The target was an HMA (heavy-metal-associated) domain-containing protein from Marinobacterium, with the sequence: MTHEYHFNLVGVSCGGCVKTIETRFAASGEVASAEFDLASKTVIVRTAASSEAIIDLIQDAGYNARLEE

The site considered here comprised a helix bearing V18, K19, E22, F25 and A26, a strand running from A32 to D37, and adjoining loops that included G15, G16, V31 and L38.

The binder was a nanobody, numbered sequentially along its chain, with the starting sequence: QVQLQESGGGLVQTGGSLRLSCKASGRTSSLYYMAWSRQAPGKQREFVASIRVYPDIRYYSGSVKGRFTVSRDNAKETVYLQMNDLKPEDSAVYYCAATDDPDTFYELELFDYWGRGTQVTVSS

Here is the predicted structure of the unmutated complex.
């Protein structure tokens, strides 16, 4: 079952930050798809994993995320 | 060794929609990203959207603000740009680009392959 989570990214300032997150997403195998909005610093993630697992990937990249309801 | 061909441009009224296509041919199995940019007369080229081939990760500039959607059809080697709620400021030549460098993601100046462009004109 695929969930769709909407996150606000915290501490993200430029494209290099997003690339680090993308690298973790691509390596994990847990992200079915993602959509980054570079101006608002948000990402929509489609995954079978929990939102906490995705937040862990973002934290492993050096950033934080806040799940939107 | 990769050729890109855009299509789908044209004249449309404000509030209208267009769907651009970019067909890739040649040695496409090595491509990591495909992207759309645009350039209006007298302005610098502007990033619009990009998509990673696998996994499916998409990037959008703030200027298109939920109005445009990039997508890819793997079987047809084609990337699309669905443009909704078009405005006169969206008028430009839209270019398709591609790269086989996994480190490039949306830095347009680093993309290796470029199409000829397709004109989009939004009348008021």
């Amino acid at each position: 079952m695929t969930h769709e989570y909407h996150f606000n990214l915290v501490g993200v300032s430029c494209g290099g930050c997003v690339k680090t997150i993308e690298t973790r997403f691509a390596a994990s195998g847990e992200v079915a798809s993602a959509e980054f909005d570079l101006a608002s610093k948000t990402v929509i993630v489609r995954t079978a994993a929990s939102s906490e697992a995705i937040i862990d990937l973002i934290q492993d990249a050096g950033y934080n995320a806040r799940l939107e309801e | 060794q990769v050729q890109l061909q855009e299509s789908g441009g044209g004249l449309v009224q404000t509030g209208g929609s267009l769907r651009l296509s970019c067909k890739a041919s040649g040695r496409t199995s090595s491509l990591y990203y495909m992207a759309w940019s645009r350039q209006a007369p007298g302005k610098q080229r502007e990033f619009v959207a990009s998509i990673r081939v696998y996994p499916d990760i998409r990037y959008y500039s703030g200027s298109v603000k939920g109005r445009f959607t990039v997508s890819r059809d793997n079987a047809k080697e084609t990337v699309y740009l669905q443009m909704n709620d078009l405005k006169p400021e969206d008028s430009a030549v839209y270019y398709c680009a591609a790269t086989d460098d996994p480190d490039t993601f949306y830095e347009l100046e680093l993309f290796d392959y470029w199409g000829r462009g397709t004109q989009v004109t939004v009348s008021s």

All structures and shifts in binding were predicted by computation, and none was checked experimentally. The starting design, which had no reliable pose on the target, served as the first lead.

The first step made the edit R52->G in the binder's CDR2, where no contacts could yet be assigned. The variant ranked worse. It too lacked a dependable pose, leaving the cost of removing the side chain unexplained.

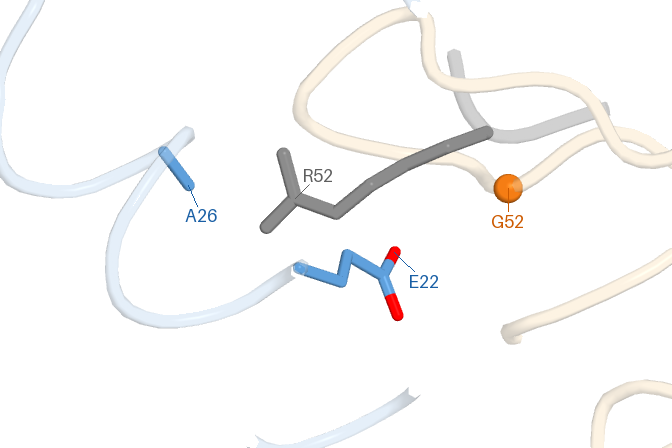
R52->G near target E22 and A26, with the old side chain in gray, the new in orange and target residues in blue. Dashes in these pictures mark polar contacts in a single prediction; the text follows the consensus of the predictions, so the two can differ.

R58->Y next exchanged another CDR2 arginine for an aromatic residue. Predicted affinity decreased, and no binding mode emerged to suggest why.

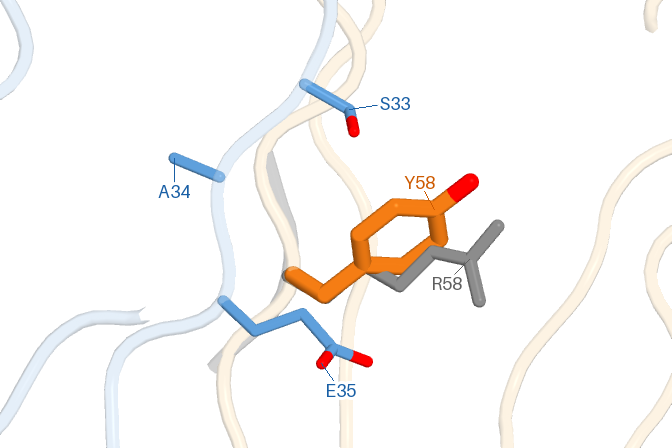
R58->Y beside target S33, A34 and E35.

The third step placed large aromatics in CDR1 and CDR2 through Y33->W and R52->Y. This pair ranked below the starting design, and its placement remained uncertain.

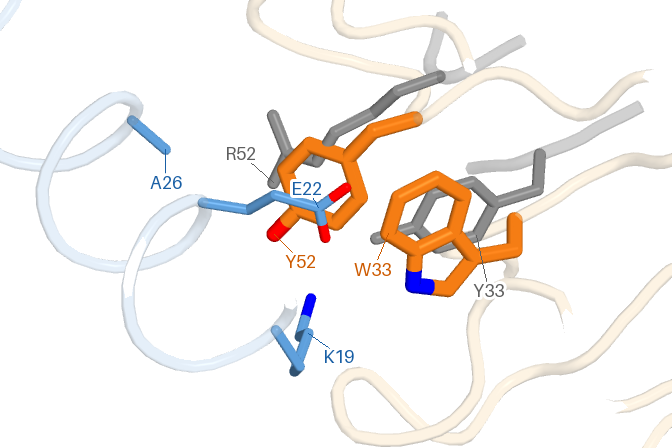
Y33->W and R52->Y with target K19, E22 and A26.

V53->T replaced a CDR2 methyl group with a hydroxyl. The ranking was essentially unchanged and the pose unresolved, so the starting design was retained.

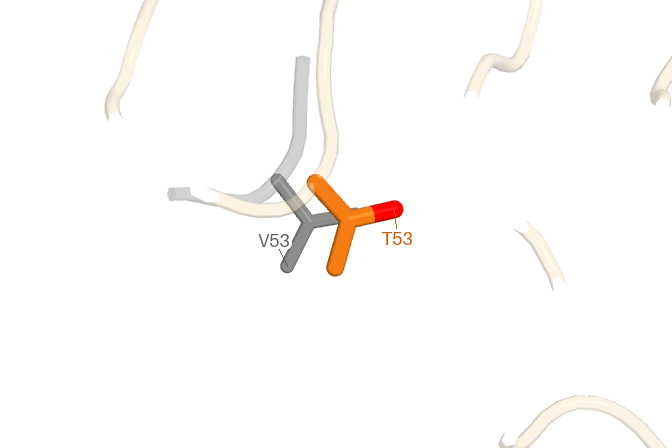
V53->T, with no target residue near enough to be drawn.

The fifth step combined R52->L and P55->R, moving a positive charge along CDR2 and removing a proline. Predicted affinity increased greatly, and the variant became the current lead. It adopted a well-defined pose in which L52 lay against target E22, while R55 rested on A26 and hydrogen-bonded to the target backbone at F25, A26 and V31. Arginine suits the carbonyls exposed at the end of a helix, although neither edit could be credited alone. Binder residues 56 and 58 paired with the target strand through their backbones.

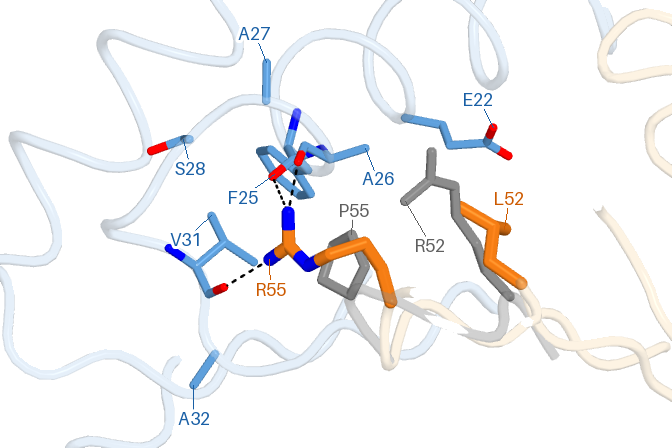
R52->L and P55->R with target E22, F25, A26 and V31.

Y32->D, Y59->T and Y106->I then replaced three tyrosines of this lead. Y32 had grazed target K19 and E22, and Y106 in CDR3 had covered G15 and L38. Y59 had contacted target V18, F36 and L38 and hydrogen-bonded to E22. The variant ranked far worse and lost its defined pose, possibly because smaller side chains left the hydrophobic surface poorly covered.

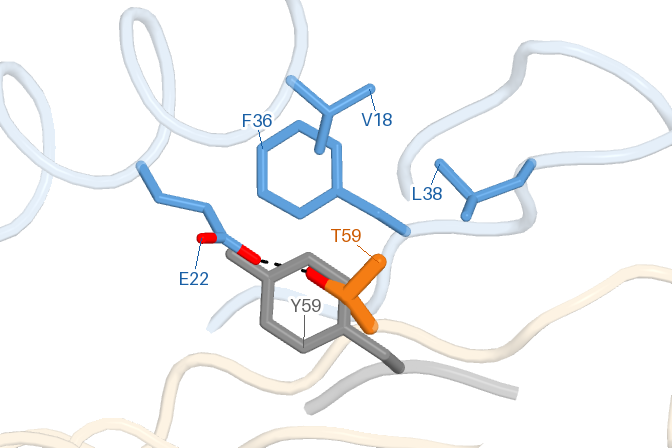
Y59->T with target V18, E22, F36 and L38.

The seventh step paired Y59->I, at that same patch, with D56->I. D56 had touched target S33 and shared a backbone hydrogen bond with A34. Predicted affinity fell steeply, and no reliable pose remained. A branched hydrophobic residue at 56 may have distorted the turn leading into the paired strand, but the edits were not separated.

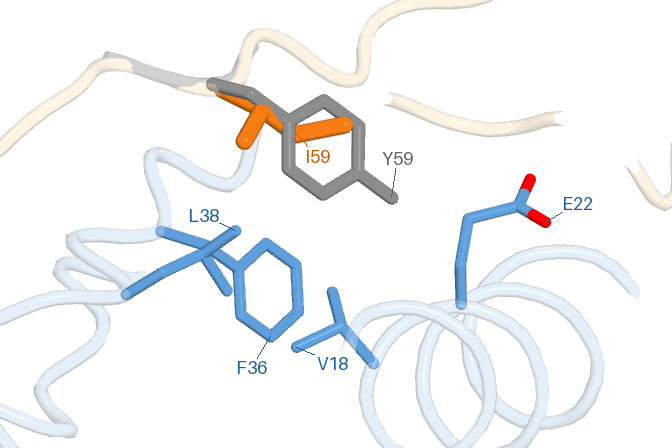
Y59->I facing target V18, E22, F36 and L38.

I57->R, R58->Y and Y59->D altered consecutive CDR2 residues. I57 had nestled among target E22, F25, A26, A34 and F36, while R58 had made backbone bonds to A34 and F36 and a salt bridge to E35. The design ranked far below the current lead and could not be placed with confidence. Charges at 57 and 59 were probably ill suited to their largely nonpolar surroundings.

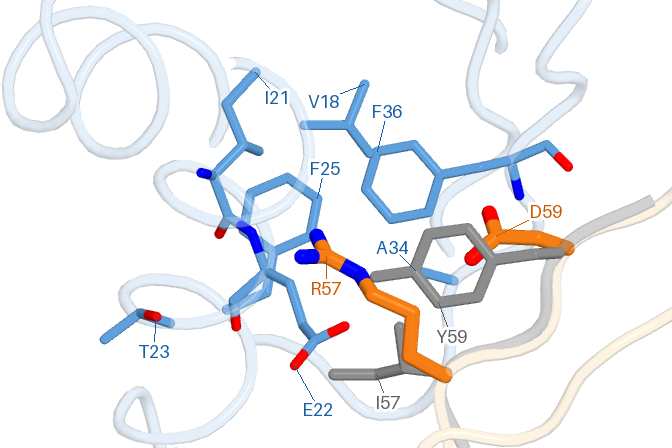
I57->R and Y59->D laid onto the earlier pose, near target V18, E22, F25 and F36.

The ninth step joined D56->H, beside target S33, with F105->N and Y106->S. Both CDR3 rings had touched target G15, with F105 also reaching V18 and Y106 reaching L38. A large decrease in predicted affinity followed, and the pose became uncertain. Lost aromatic packing was a plausible cause, though the histidine may have contributed.

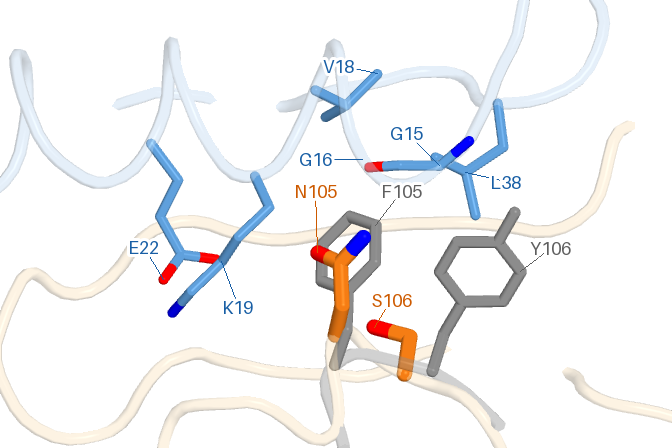
F105->N and Y106->S laid onto the earlier pose, near target G15, V18 and L38.

Y59->W enlarged the ring facing target V18, F36 and L38, while P102->I replaced a proline whose backbone had accepted a hydrogen bond from K19. The pair ranked far worse, without a settled pose. Tryptophan may have been too bulky, or CDR3 may have needed the proline's rigidity.

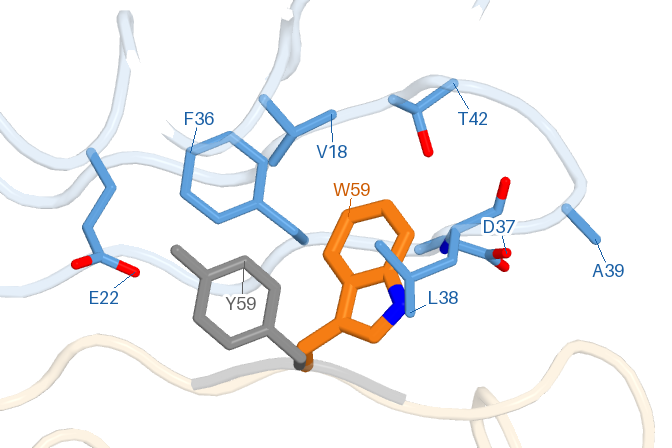
Y59->W laid onto the earlier pose, near target V18, E22, F36 and L38.

F105->N was then made alone, removing the ring that had lain on target G15 and V18. Predicted affinity dropped sharply and the pose was lost. This edit was thus sufficient for a large loss, probably because a small polar amide could not replace the nonpolar contact at the start of the helix.

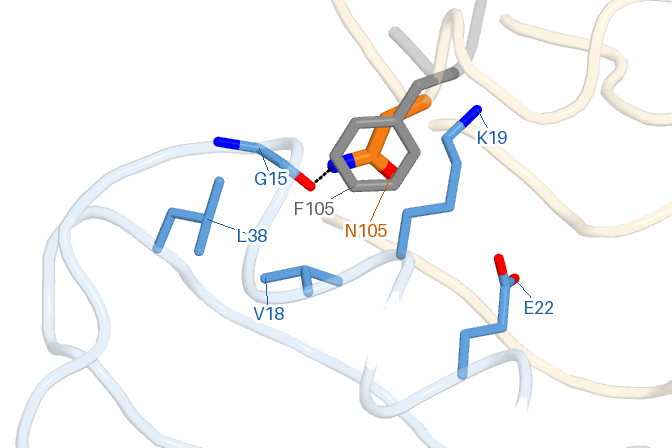
F105->N with target G15, V18, K19 and E22.

The twelfth step made L52->Y, at the contact with target E22, and R58->V, at the salt bridge to E35. The variant ranked far worse and had no clear binding mode. Crowding by the tyrosine or valine's short reach toward E35 could have been responsible.

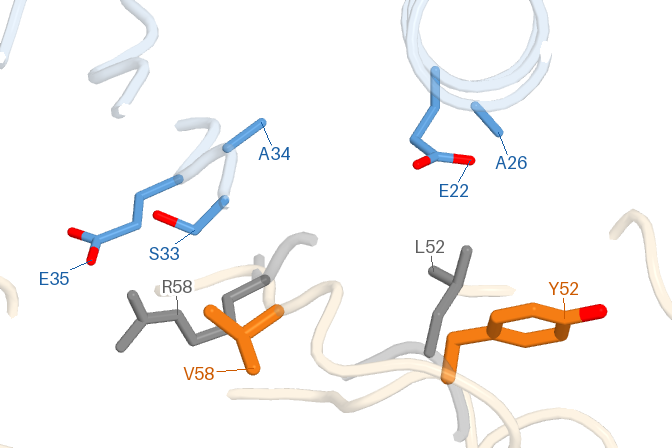
L52->Y and R58->V with target E22, A26 and E35.

Y32->S, Y59->I and L110->D were introduced together. Y32 had only brushed the target helix, Y59 had spanned the hydrophobic patch and E22, and L110 had made no persistent contact. The variant ranked better and became the current lead. S32 and D110 held no steady contacts, while I59 lay against target F36 and L38 without the bond to E22. In CDR3, F105 shifted from target V18 to G16, and Y106 from G15 to V18 and K19. Isoleucine was evidently tolerated at 59, which pointed toward D56->I in the seventh step, but the gain could not be assigned to one edit.

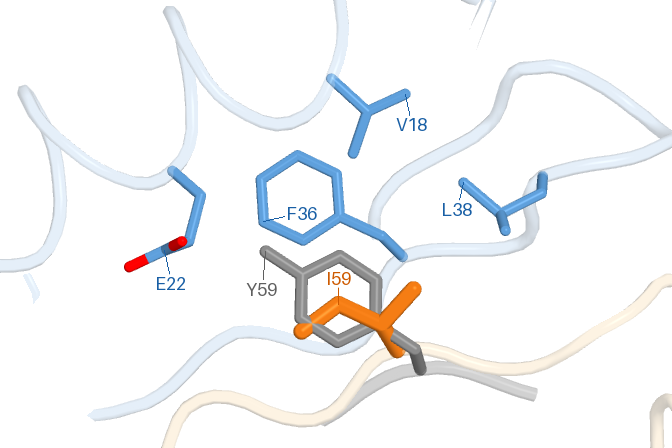
Y59->I beside target V18, E22, F36 and L38.

Y33->A truncated a CDR1 tyrosine that had hydrogen-bonded to target K19 and E22. Predicted affinity increased, and the edit was carried forward. A33 made no lasting contact, but binder R55 traded its bonds to the target backbone for a salt bridge with E22, and I57 regained a contact with E22 lost in the previous step. Removing the ring may have freed the glutamate for a charged partner.

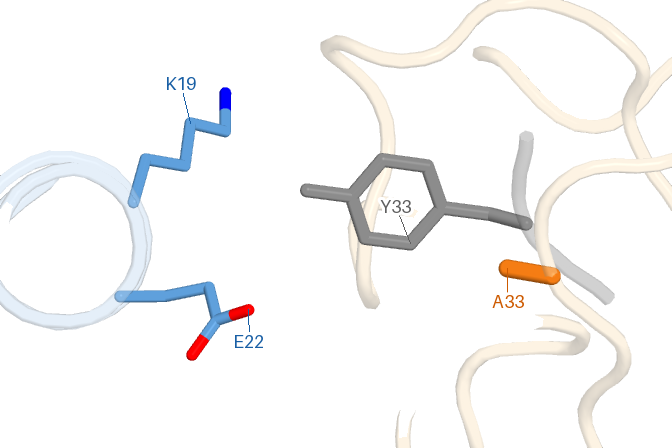
Y33->A with target K19 and E22.

The fifteenth step combined R58->Y, at the salt bridge to target E35, with Y106->E, replacing a ring that had rested on V18 and L38. This design ranked better and became the current lead. Y58 gave up the salt bridge but kept the backbone pairing and its packing against E35. E106 still touched target L38 and hydrogen-bonded to the backbone of G16, plausibly because a carboxylate suits the free amides near the start of a helix. Hydrogen bonds from R55 to target V31 and from P102 to K19 also returned. Since R58->Y had ranked worse in the starting design, its value here remained uncertain.

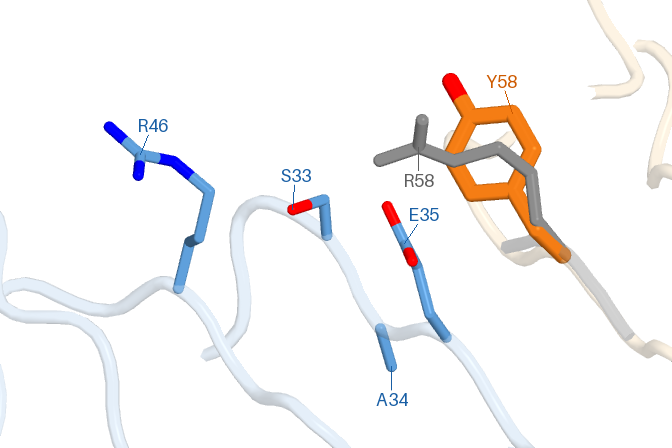
R58->Y with target S33, A34, E35 and R46.

L52->A shortened the side chain touching target E22, and D56->E lengthened the one beside S33. Predicted affinity decreased. E56 preserved the aspartate's contacts, whereas A52 no longer reached the target, and R55 leaned onto E22 and lost its bond to V31. The missing leucine contact was the likelier cause.

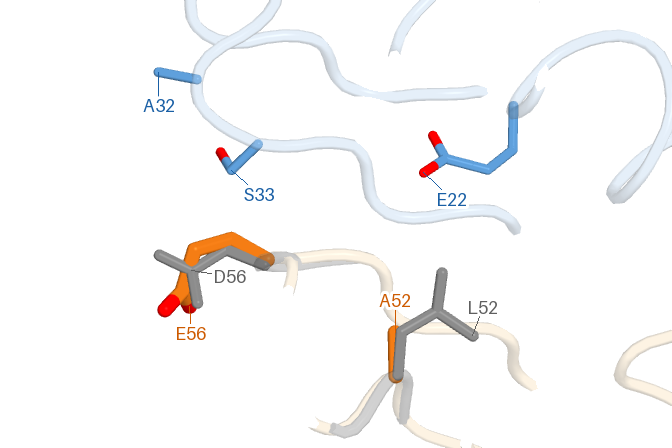
L52->A and D56->E with target E22, A32 and S33.

I57->N put a polar residue of similar size where isoleucine had met target E22, A34 and F36. The variant ranked far worse, with no trustworthy pose. The groove between helix and strand appeared to require a nonpolar occupant, consistent with the eighth step.

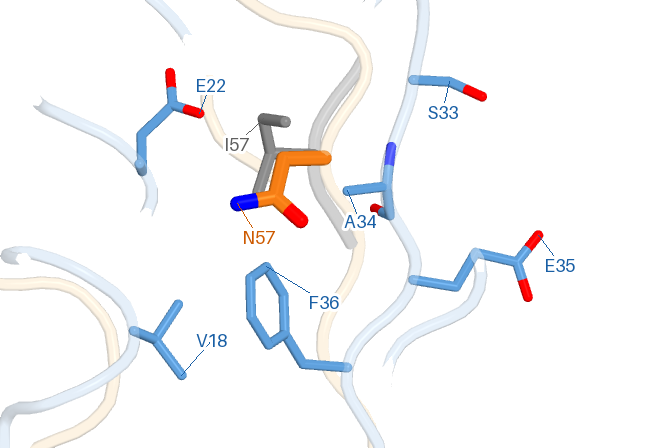
I57->N laid onto the earlier pose, near target E22, A34 and F36.

R55->N and I59->G changed the arginine engaging target E22, A26 and V31 and the isoleucine then covering V18, F36 and L38. Predicted affinity decreased greatly, and the binder could no longer be placed reliably. Asparagine cannot form the salt bridge and glycine offers no side chain to bury, so either edit could have contributed.

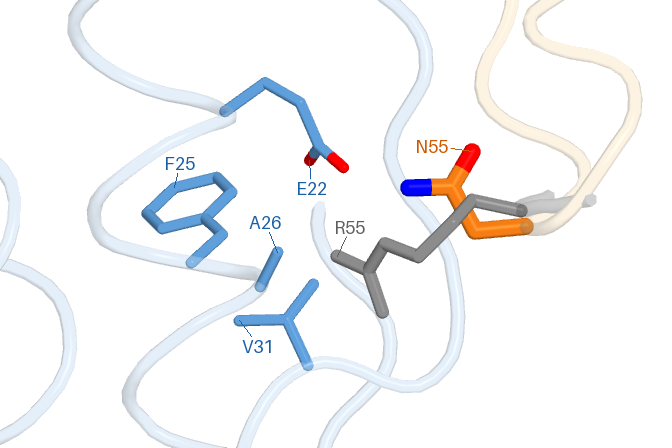
R55->N laid onto the earlier pose, near target E22, F25, A26 and V31.

The best design overall came from the fifteenth step and ranked far better than the start, with a confidently predicted interface. It carried Y32->S, Y33->A, R52->L, P55->R, R58->Y, Y59->I, Y106->E and L110->D, giving the sequence: QVQLQESGGGLVQTGGSLRLSCKASGRTSSLSAMAWSRQAPGKQREFVASILVYRDIYIYSGSVKGRFTVSRDNAKETVYLQMNDLKPEDSAVYYCAATDDPDTFEELEDFDYWGRGTQVTVSS

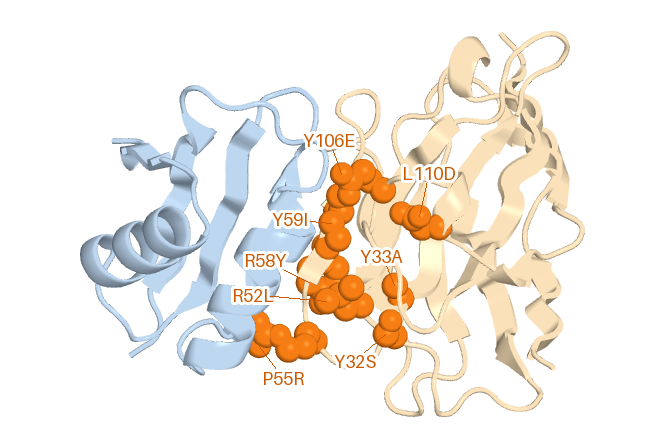
The final complex, with the target in pale blue, the binder in pale orange and side chains differing from the start as orange spheres.

The predictions favored a binder that paired its backbone at 56, 58 and 60 with target A34, F36 and L38 and filled the adjacent surface with hydrophobic side chains. Single edits supported binder I57 and F105 most directly, the latter ending against target V18, K19 and E22. Position 59 accepted isoleucine or tyrosine, and 58 arginine or tyrosine. Around target E22, the preferred arrangement was leucine at 52, arginine at 55 and a small residue at 33, while glutamate at 106 could engage the G16 backbone. The clearest changes to avoid were polar replacements at 57 and 105. Combined edits also cast doubt on isoleucine at 56, alanine or tyrosine at 52, loss of R55, and small, charged or oversized residues at 59.